# Fitting an antibody to a RelE family toxin

How can an antibody grip a surface where acidic side chains, hydrophobic patches and exposed loop backbone lie side by side? Each calls for different chemistry, and burying a polar group without a partner costs energy. Here that surface belongs to a type II toxin-antitoxin system RelE family toxin from Corynebacterium.

Target sequence: MNLRPSVAWQIEFSPRARKAVRRLDKQVQRRLFQVLGDLSRLNDPRVRGKALVGGMSGLWRWRVGDYRVIAEIQDDTVTVLVVDVGHRGEIYR

Starting antibody Fv: VH: QVQLVQSGAEVKKPGASVKVSCKASGYTLTNRYIHWVRQAPGQGLEWMGRIRPTYLVIKYAPRLQDRVTMTRDTSTSTVYMELSSLRSEDTAVYYCASGRGSIVYWGQGTTVTVSS VL: DVVMTQSPLSLPVTLGQPASISCKSSQSLLDSPGKLLLNWFQQRPGQSPRRLIYQASKRAPGVPDRFSGSGSGTDFTLKISRVEAEDVGVYYCLQIVQGLQLFGQGTRLEIK

Predicted complex (target, then binder):
């Protein structure tokens, strides 16, 4: 019987993030979804991310090569809402 | 003190549309979802969908997705639910409700009556 | 389609006695991220609903400790240890599954 982990985080994308993902090279897209899949199986996705500060306080980021994934972690619904994806040199500007 | 204030009662004919508003006061919608839930006379609660206004992330109940549209106006902290092609069975009280994920606060409800 | 079924649909209770309301999912939630995302709501006559329990067992702020929730998988229970007159109303469970909000049909609690 195929049982999934006891907690699996739902991954959702904002329209902005979805648009950003569509612009990535396919190899980067595959790596991105691999990282997100791995995050979805963790008890707490924060353990592999970094909390953002200042104007991005309340958001978290994860690395995918030279790219960054920015998300809100919604504990109440066990959801990671990805709000932006972009190159490390551009996404914080 | 958090309040969700909805627009007033509506009477509509079959085939028309209705647009119900829900205005938040006492807090911003920055980290909130707004849900819509309806209740036909003598019946239980039916979830219609939700919107995350800040990021414009929307999910509709599959049974209603062809007839319901949710929008927002960030300048007035207001969300809207529009239900088209109204039928008599759409007669109900329509609630908006908010929370960061789970539903926590409820509006007062808006009665929509659909009759010939 | 996941359906949430409540029992009983009508629950007459003697004042001061315990009450128990069941909520069951039509499909196993073992491979669903939402299995701990069960809420309970109370709707008093003529009022909007209010939240009693979230995450199956946590009481919402301001809710008396005579209300408790339990369960997992497909079976969930709301208990009231000692029913008071103010508890009259309809009780709904709500399961969150992949962003969808699935209400049970409600249980009407009355004082007999």
């Amino acid at each position: 019987m195929n049982l999934r982990p006891s907690v699996a985080w739902q991954i959702e994308f904002s329209p902005r993030a979805r648009k950003a993902v569509r612009r990535l090279d396919k190899q980067v897209q595959r790596r991105l979804f691999q990282v997100l899949g791995d995050l979805s199986r963790l008890n707490d996705p924060r353990v592999r991310g970094k909390a953002l500060v200042g104007g991005m306080s309340g958001l978290w980021r994860w690395r995918v090569g030279d790219y960054r994934v920015i998300a809100e972690i919604q504990d109440d619904t066990v959801t990671v809402l990805v709000v932006d994806v972009g190159h490390r040199g551009e996404i914080y500007r | 003190q958090v309040q969700l204030v909805q627009s007033g009662a509506e009477v509509k004919k079959p085939g028309a549309s209705v647009k119900v508003s829900c205005k938040a006061s006492g807090y911003t919608l920055t980290n909130r979802y707004i849900h819509w839930v309806r209740q036909a006379p003598g019946q239980g609660l039916e979830w219609m969908g939700r919107i995350r206004p800040t990021y414009l992330v929307i999910k509709y109940a599959p049974r209603l997705q062809d007839r319901v549209t949710m929008t927002r106006d960030t300048s007035t902290s207001t969300v809207y639910m529009e239900l088209s092609s109204l039928r008599s069975e759409d007669t109900a009280v329509y609630y908006c409700a908010s929370g960061r994920g789970s539903i926590v606060y409820w509006g007062q409800g808006t009665t929509v009556t659909v009759s010939s | 389609d996941v359906v949430m079924t409540q029992s009983p649909l009508s629950l007459p209770v003697t004042l001061g006695q315990p009450a128990s309301i069941s909520c069951k999912s039509s499909q196993s939630l073992l491979d669903s991220p939402g299995k701990l995302l069960l809420n309970w709501f109370q709707q008093r006559p003529g009022q909007s609903p209010r939240r009693l329990i979230y995450q199956a067992s946590k009481r919402a702020p301001g809710v008396p400790d005579r209300f408790s929730g339990s369960g997992s998988g497909t079976d969930f229970t709301l208990k009231i240890s000692r029913v008071e007159a103010e508890d009259v109303g309809v009780y709904y469970c709500l399961q969150i599954v992949q962003g969808l909000q699935l209400f049970g049909q409600g249980t009407r609690l009355e004082i007999k």

All structures are modeled, so every effect on binding is a prediction rather than a measurement. Numbering is sequential along each chain. Antibody residues carry VH or VL, and unprefixed residues belong to the target.

Initially, VH Arg50 and VH Arg52 form salt bridges with Glu12 and Glu72, VH Tyr33 and VH Ser102 hydrogen-bond to Gln74 and Asp76, and CDR-L1 touches Ala8 and Thr77.

## VL S32R + P33L

What happens when two CDR-L1 neighbors become arginine and leucine? The pair is expected to enhance affinity and becomes the running best. VL Ser32 has no steady partner, whereas VL Arg32 packs against Ala8 and Asn43 and hydrogen-bonds to the Arg41 backbone. VL Leu33 trades proline's Ala8 contact for Trp9 and Asp44. Greater reach may help, but the pose also shifts, and neither replacement can be credited alone.

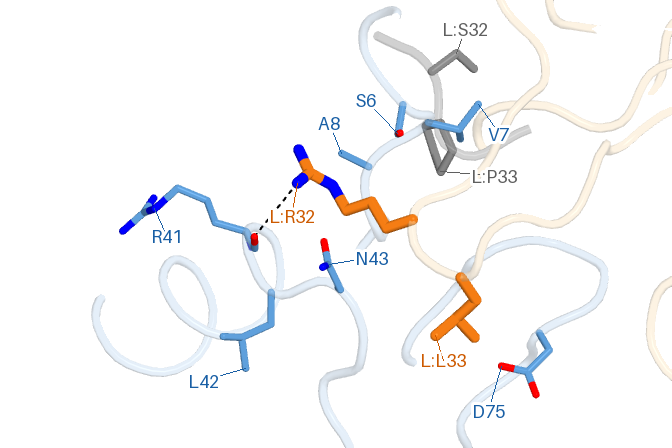
VL S32R + P33L near Ala8, Arg41 and Asn43, with the old binder laid onto the new pose, old side chains gray, new ones orange and target residues blue. The close-ups each come from a single predicted structure, whose polar contacts are dashed; the text counts only contacts that most of the models share.

## VH R52K

Does it matter which positive residue faces Glu72? Lysine is predicted to boost binding, and this design becomes the running best. In CDR-H2, VH Lys52 keeps the salt bridge and adds packing against Leu81. Its slimmer, flexible chain may fit better between acidic and hydrophobic neighbors.

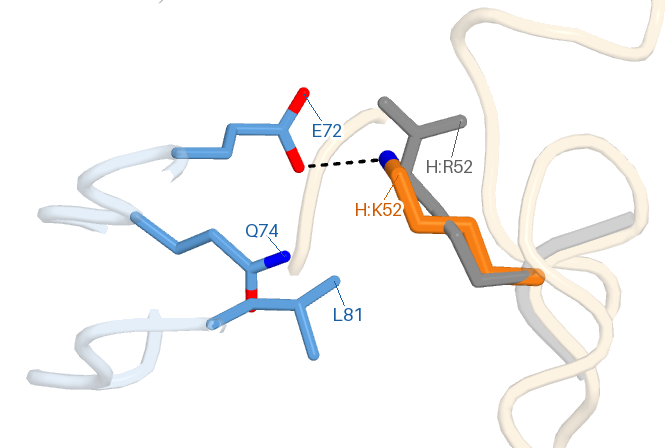
VH R52K with Glu72, Gln74 and Leu81.

## VL L30V

Can this CDR-L1 side chain be shortened? Predicted affinity is essentially unchanged, so the running best stands. Both residues make a backbone-to-backbone hydrogen bond with Val7, which may explain the tolerance. Elsewhere, VL Leu33 loses Trp9 and Asp44, while VL Gln98 gains Gln10.

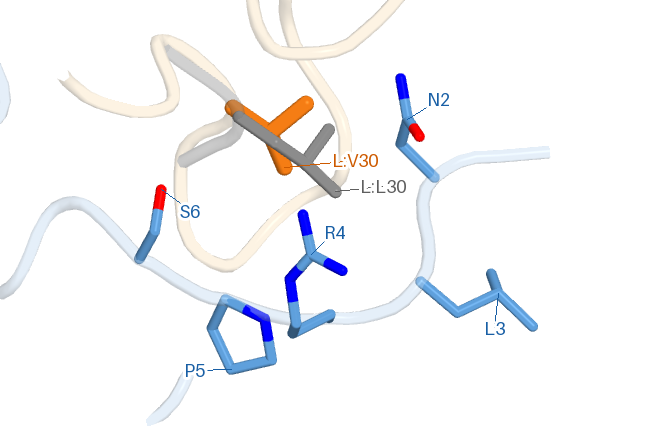
VL L30V beside target residues Asn2 through Ser6.

## VH Y55N

How does a small amide fare in place of this CDR-H2 ring? The predicted effect is negative, and tyrosine stays. VH Tyr55 packs against Val83, while asparagine only grazes Pro15, Leu81 and Val83. A short polar group probably covers this hydrophobic patch poorly.

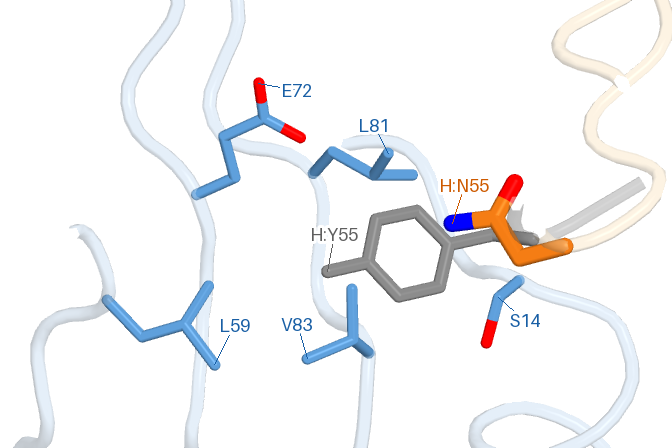
VH Y55N near Leu81 and Val83.

## VH K52N + VL R32S

What follows when both positive side chains become short and neutral? The pair is predicted to diminish binding sharply and is dropped. The running best uses them to reach Glu72, Leu81 and the Arg41 backbone, but the new design cannot be placed reliably on the target. Its contacts are therefore unknown, as is each replacement's share of the loss.

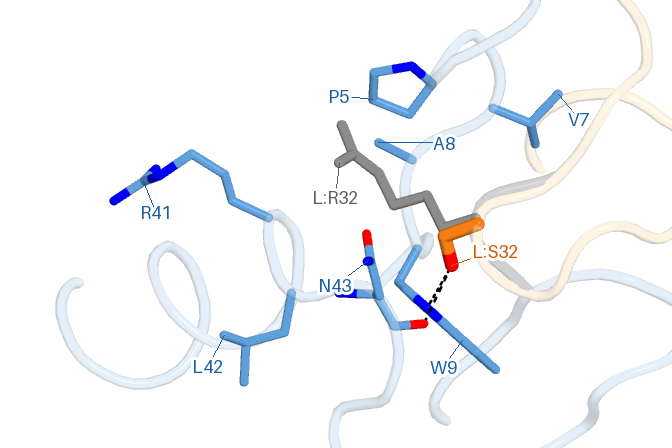
The VL R32S replacement, with Ala8, Arg41 and Asn43.

## VL R32L

Can leucine stand in for arginine here? It is expected to reduce affinity, so arginine remains. VL Leu32 still packs against Ala8 and Asn43, and touches Pro5 and Arg41, but its side chain cannot hydrogen-bond to the Arg41 backbone. Packing alone seems insufficient.

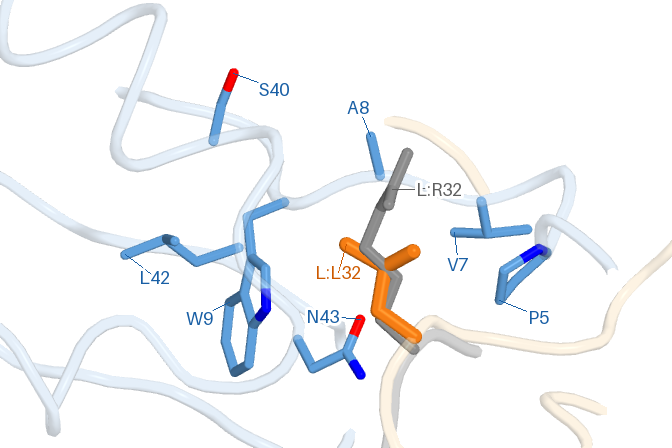
VL R32L near Pro5, Ala8 and Asn43.

## VH Y55F

What does removing the tyrosine hydroxyl do? The predicted effect is neutral, and the running best keeps tyrosine. VH Phe55 retains Val83 and also packs against Leu81. Taken with the asparagine result, this suggests that the ring matters more than the hydroxyl.

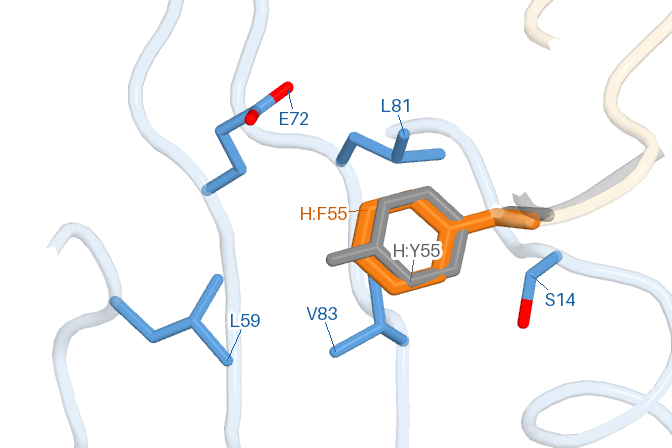
VH Y55F near Leu81 and Val83.

## VL D31A

What if this CDR-L1 aspartate is trimmed to a methyl group? The predicted effect is positive, making this the running best. Both residues pack against Val78, but alanine does so without pressing a charge against a hydrophobic side chain. VL Leu30 now touches Ser6, and VL Arg32 hydrogen-bonds to the Ser6 side chain and backbone, although VL Leu37 loses Val7. The smaller residue may let the loop settle closer.

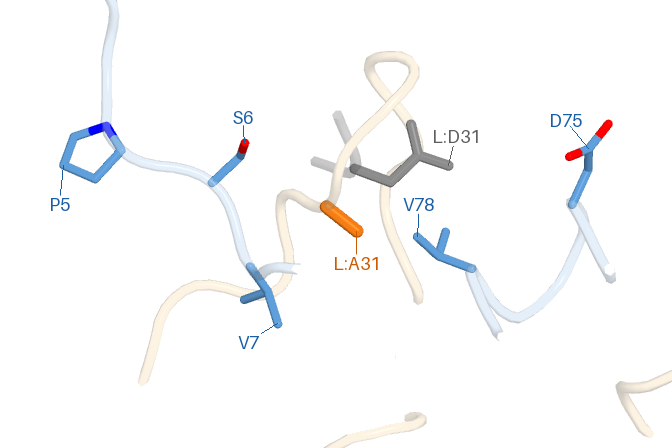
VL D31A with Ser6, Val7, Asp75 and Val78.

## VH R100L

Does the charge at this CDR-H3 position count? Leucine is expected to leave affinity about the same and is not adopted. Either side chain only brushes Asp76, so the arginine apparently has no useful salt bridge to lose.

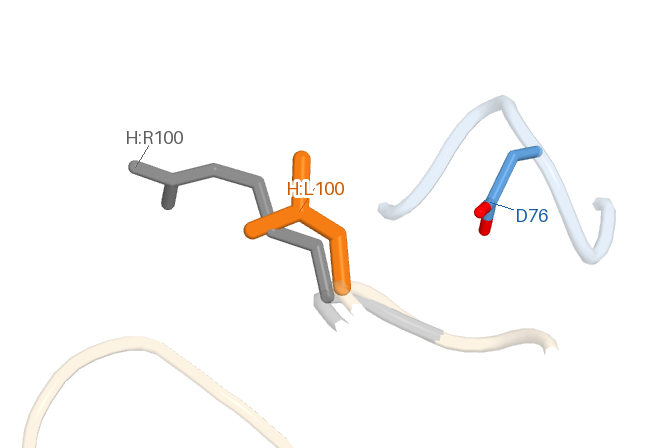
VH R100L beside Asp76.

## VH R50E + VL R32Y

How does a CDR-H2 charge reversal combine with a ring in CDR-L1? Together they are predicted to diminish binding, and neither is kept. VH Glu50 loses the Glu12 salt bridge, which VH Lys59 takes over. In the running best, VL Arg32 hydrogen-bonds to Ser6 and the backbones of Val7, Arg41 and Leu42, whereas tyrosine merely packs against Val7 and Val78. Either loss could be responsible.

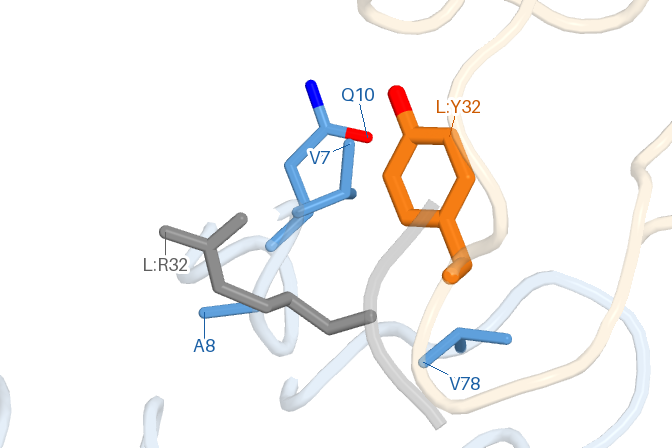
The VL R32Y replacement near Val7 and Val78, with the old binder laid onto the new pose.

## VL A31I

What does a larger hydrophobic side chain do beside Val78? Isoleucine is expected to reduce affinity, so alanine stays. VL Ile31 touches Leu3 instead of Val78, while VL Leu30 loses its hydrogen bond to Val7 and VL Arg32 its bond to the Ser6 backbone. The bulk probably displaces the loop.

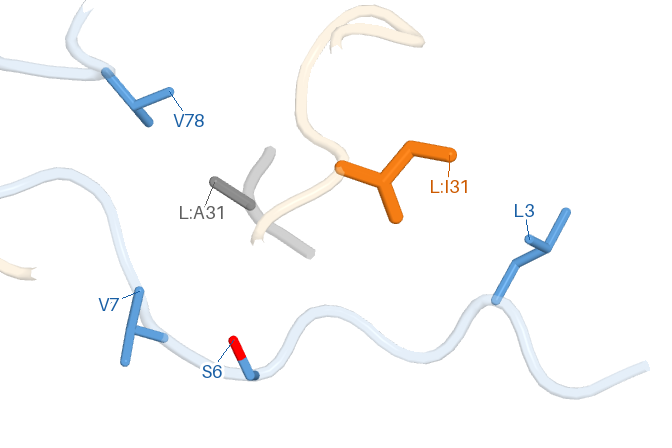
VL A31I with Leu3, Ser6, Val7 and Val78.

## VL L37I

Are leucine and its isomer interchangeable at this CDR-L1 position? The predicted effect is strongly negative, and leucine is retained. VL Leu37 packs against Thr77 and Val78, whereas isoleucine meets Asp76. VL Ala31 loses Val78 and VL Leu30 loses its Val7 hydrogen bond, although VL Lys35 gains a salt bridge with Asp75. Branching closer to the backbone may upset the whole loop's fit.

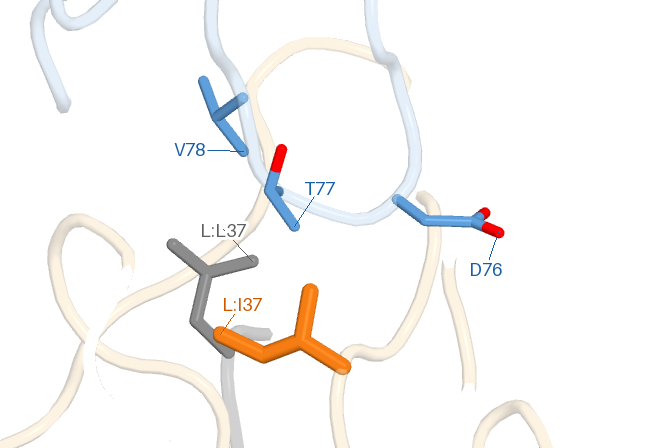
VL L37I with Asp76, Thr77 and Val78.

## VH K52T

How does threonine perform opposite Glu72? It is predicted to diminish binding, leaving the running best in place. Short and uncharged, VH Thr52 loses the salt bridge and scarcely reaches Leu81. VH Ser102 also loses its hydrogen bonds to Asp76. This position appears to need length and positive charge.

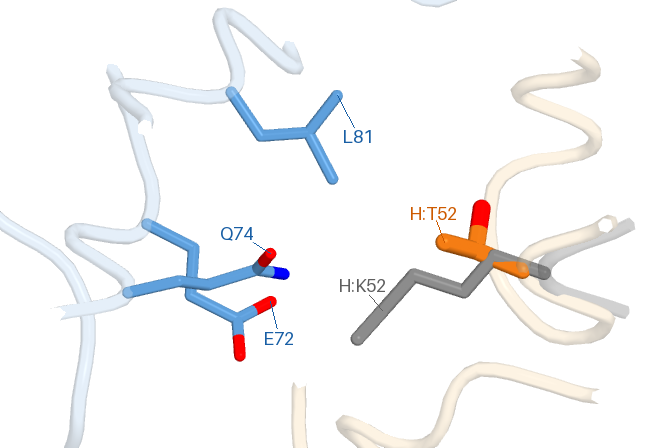
VH K52T with Glu72, Gln74 and Leu81.

## VL R32N + L33Y

What do an amide and a phenol offer at these adjacent positions? The pair is expected to reduce affinity and is set aside. VL Asn32 keeps hydrogen bonds to the Val7 and Leu42 backbones and adds Ser40, but lacks arginine's bonds to Ser6 and Arg41. VL Tyr33 packs much as leucine does, exchanging a backbone hydrogen bond to Asn43 for a bond to Asp75. VL Leu37 also loses Thr77. The replacements' separate effects remain unresolved.

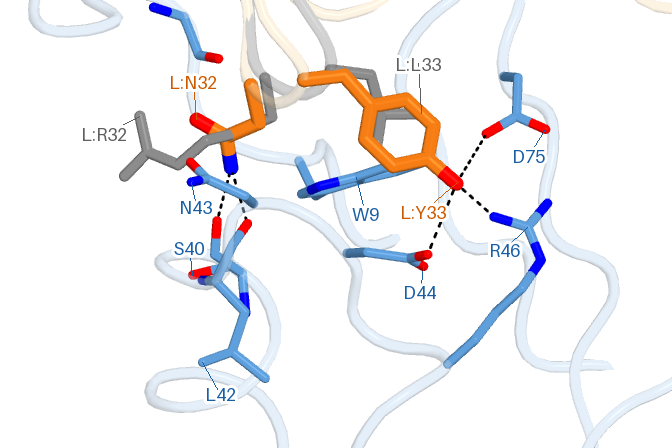
VL R32N + L33Y among Val7, Trp9, Leu42, Asn43 and Asp75.

## VL L37P

How does the loop respond to proline here? The replacement is predicted to diminish binding greatly and is discarded. Leucine's packing on Thr77 and Val78 gives way to glancing contact with Asp76 and Val78. As with isoleucine, VL Leu30 and VL Ala31 lose their holds on Val7 and Val78, suggesting that leucine's shape helps seat the loop.

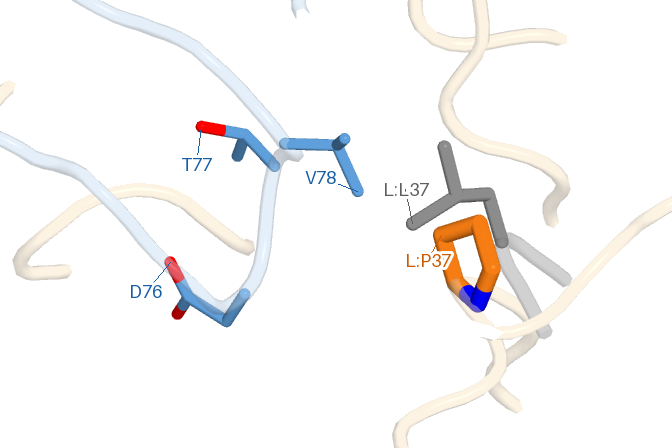
VL L37P with Asp76, Thr77 and Val78.

## VL A31V

What about a side chain between alanine and isoleucine in size? The predicted effect is negative, so alanine remains. Both alanine and valine pack against Val78, and the contacts do not explain the difference. A preference for small size would fit all the residues tried here.

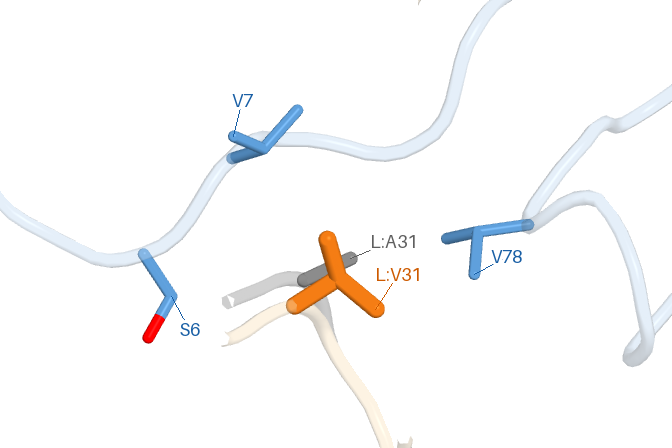
VL A31V with Ser6, Val7 and Val78.

## What the predictions favor

The best design overall carries VH R52K and VL D31A + S32R + P33L. It has a confidently modeled interface and is predicted to bind far better than the starting antibody.

Final antibody Fv: VH: QVQLVQSGAEVKKPGASVKVSCKASGYTLTNRYIHWVRQAPGQGLEWMGRIKPTYLVIKYAPRLQDRVTMTRDTSTSTVYMELSSLRSEDTAVYYCASGRGSIVYWGQGTTVTVSS VL: DVVMTQSPLSLPVTLGQPASISCKSSQSLLARLGKLLLNWFQQRPGQSPRRLIYQASKRAPGVPDRFSGSGSGTDFTLKISRVEAEDVGVYYCLQIVQGLQLFGQGTRLEIK

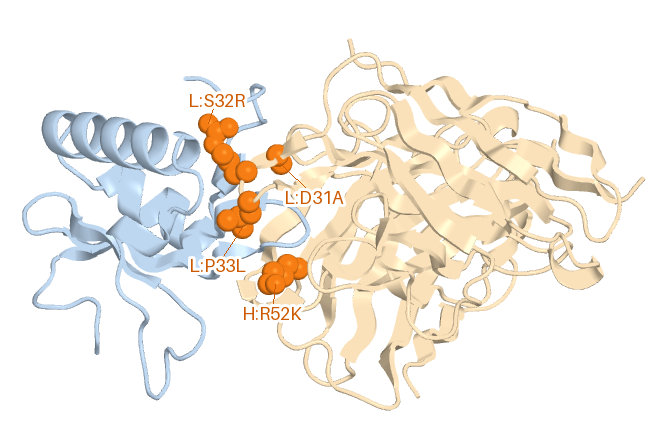
The final complex, with the target pale blue, the binder pale orange and side chains that differ from the start as orange spheres.

On VH, the predictions favor a long positive side chain at position 52, preferably lysine, to meet Glu72 and Leu81, and an aromatic ring at position 55 over Val83. VH Arg50 pairs with Glu12, while VH Tyr33 and VH Ser102 bond to Gln74 and Asp76, though none is replaced on its own.

On VL, they favor a small neutral residue at position 31, arginine at 32 to hydrogen-bond with the target's loop backbones, and leucine at 37 against Thr77 and Val78. VL Leu33 covers Trp9 and Asn43, but its individual contribution is unknown. VL position 30 and VH position 100 tolerate the replacements tried.

The models argue against short polar residues at VH 52 or 55, negative charge or bulk at VL 31, a purely hydrophobic side chain at VL 32 and, most strongly, isoleucine or proline at VL 37.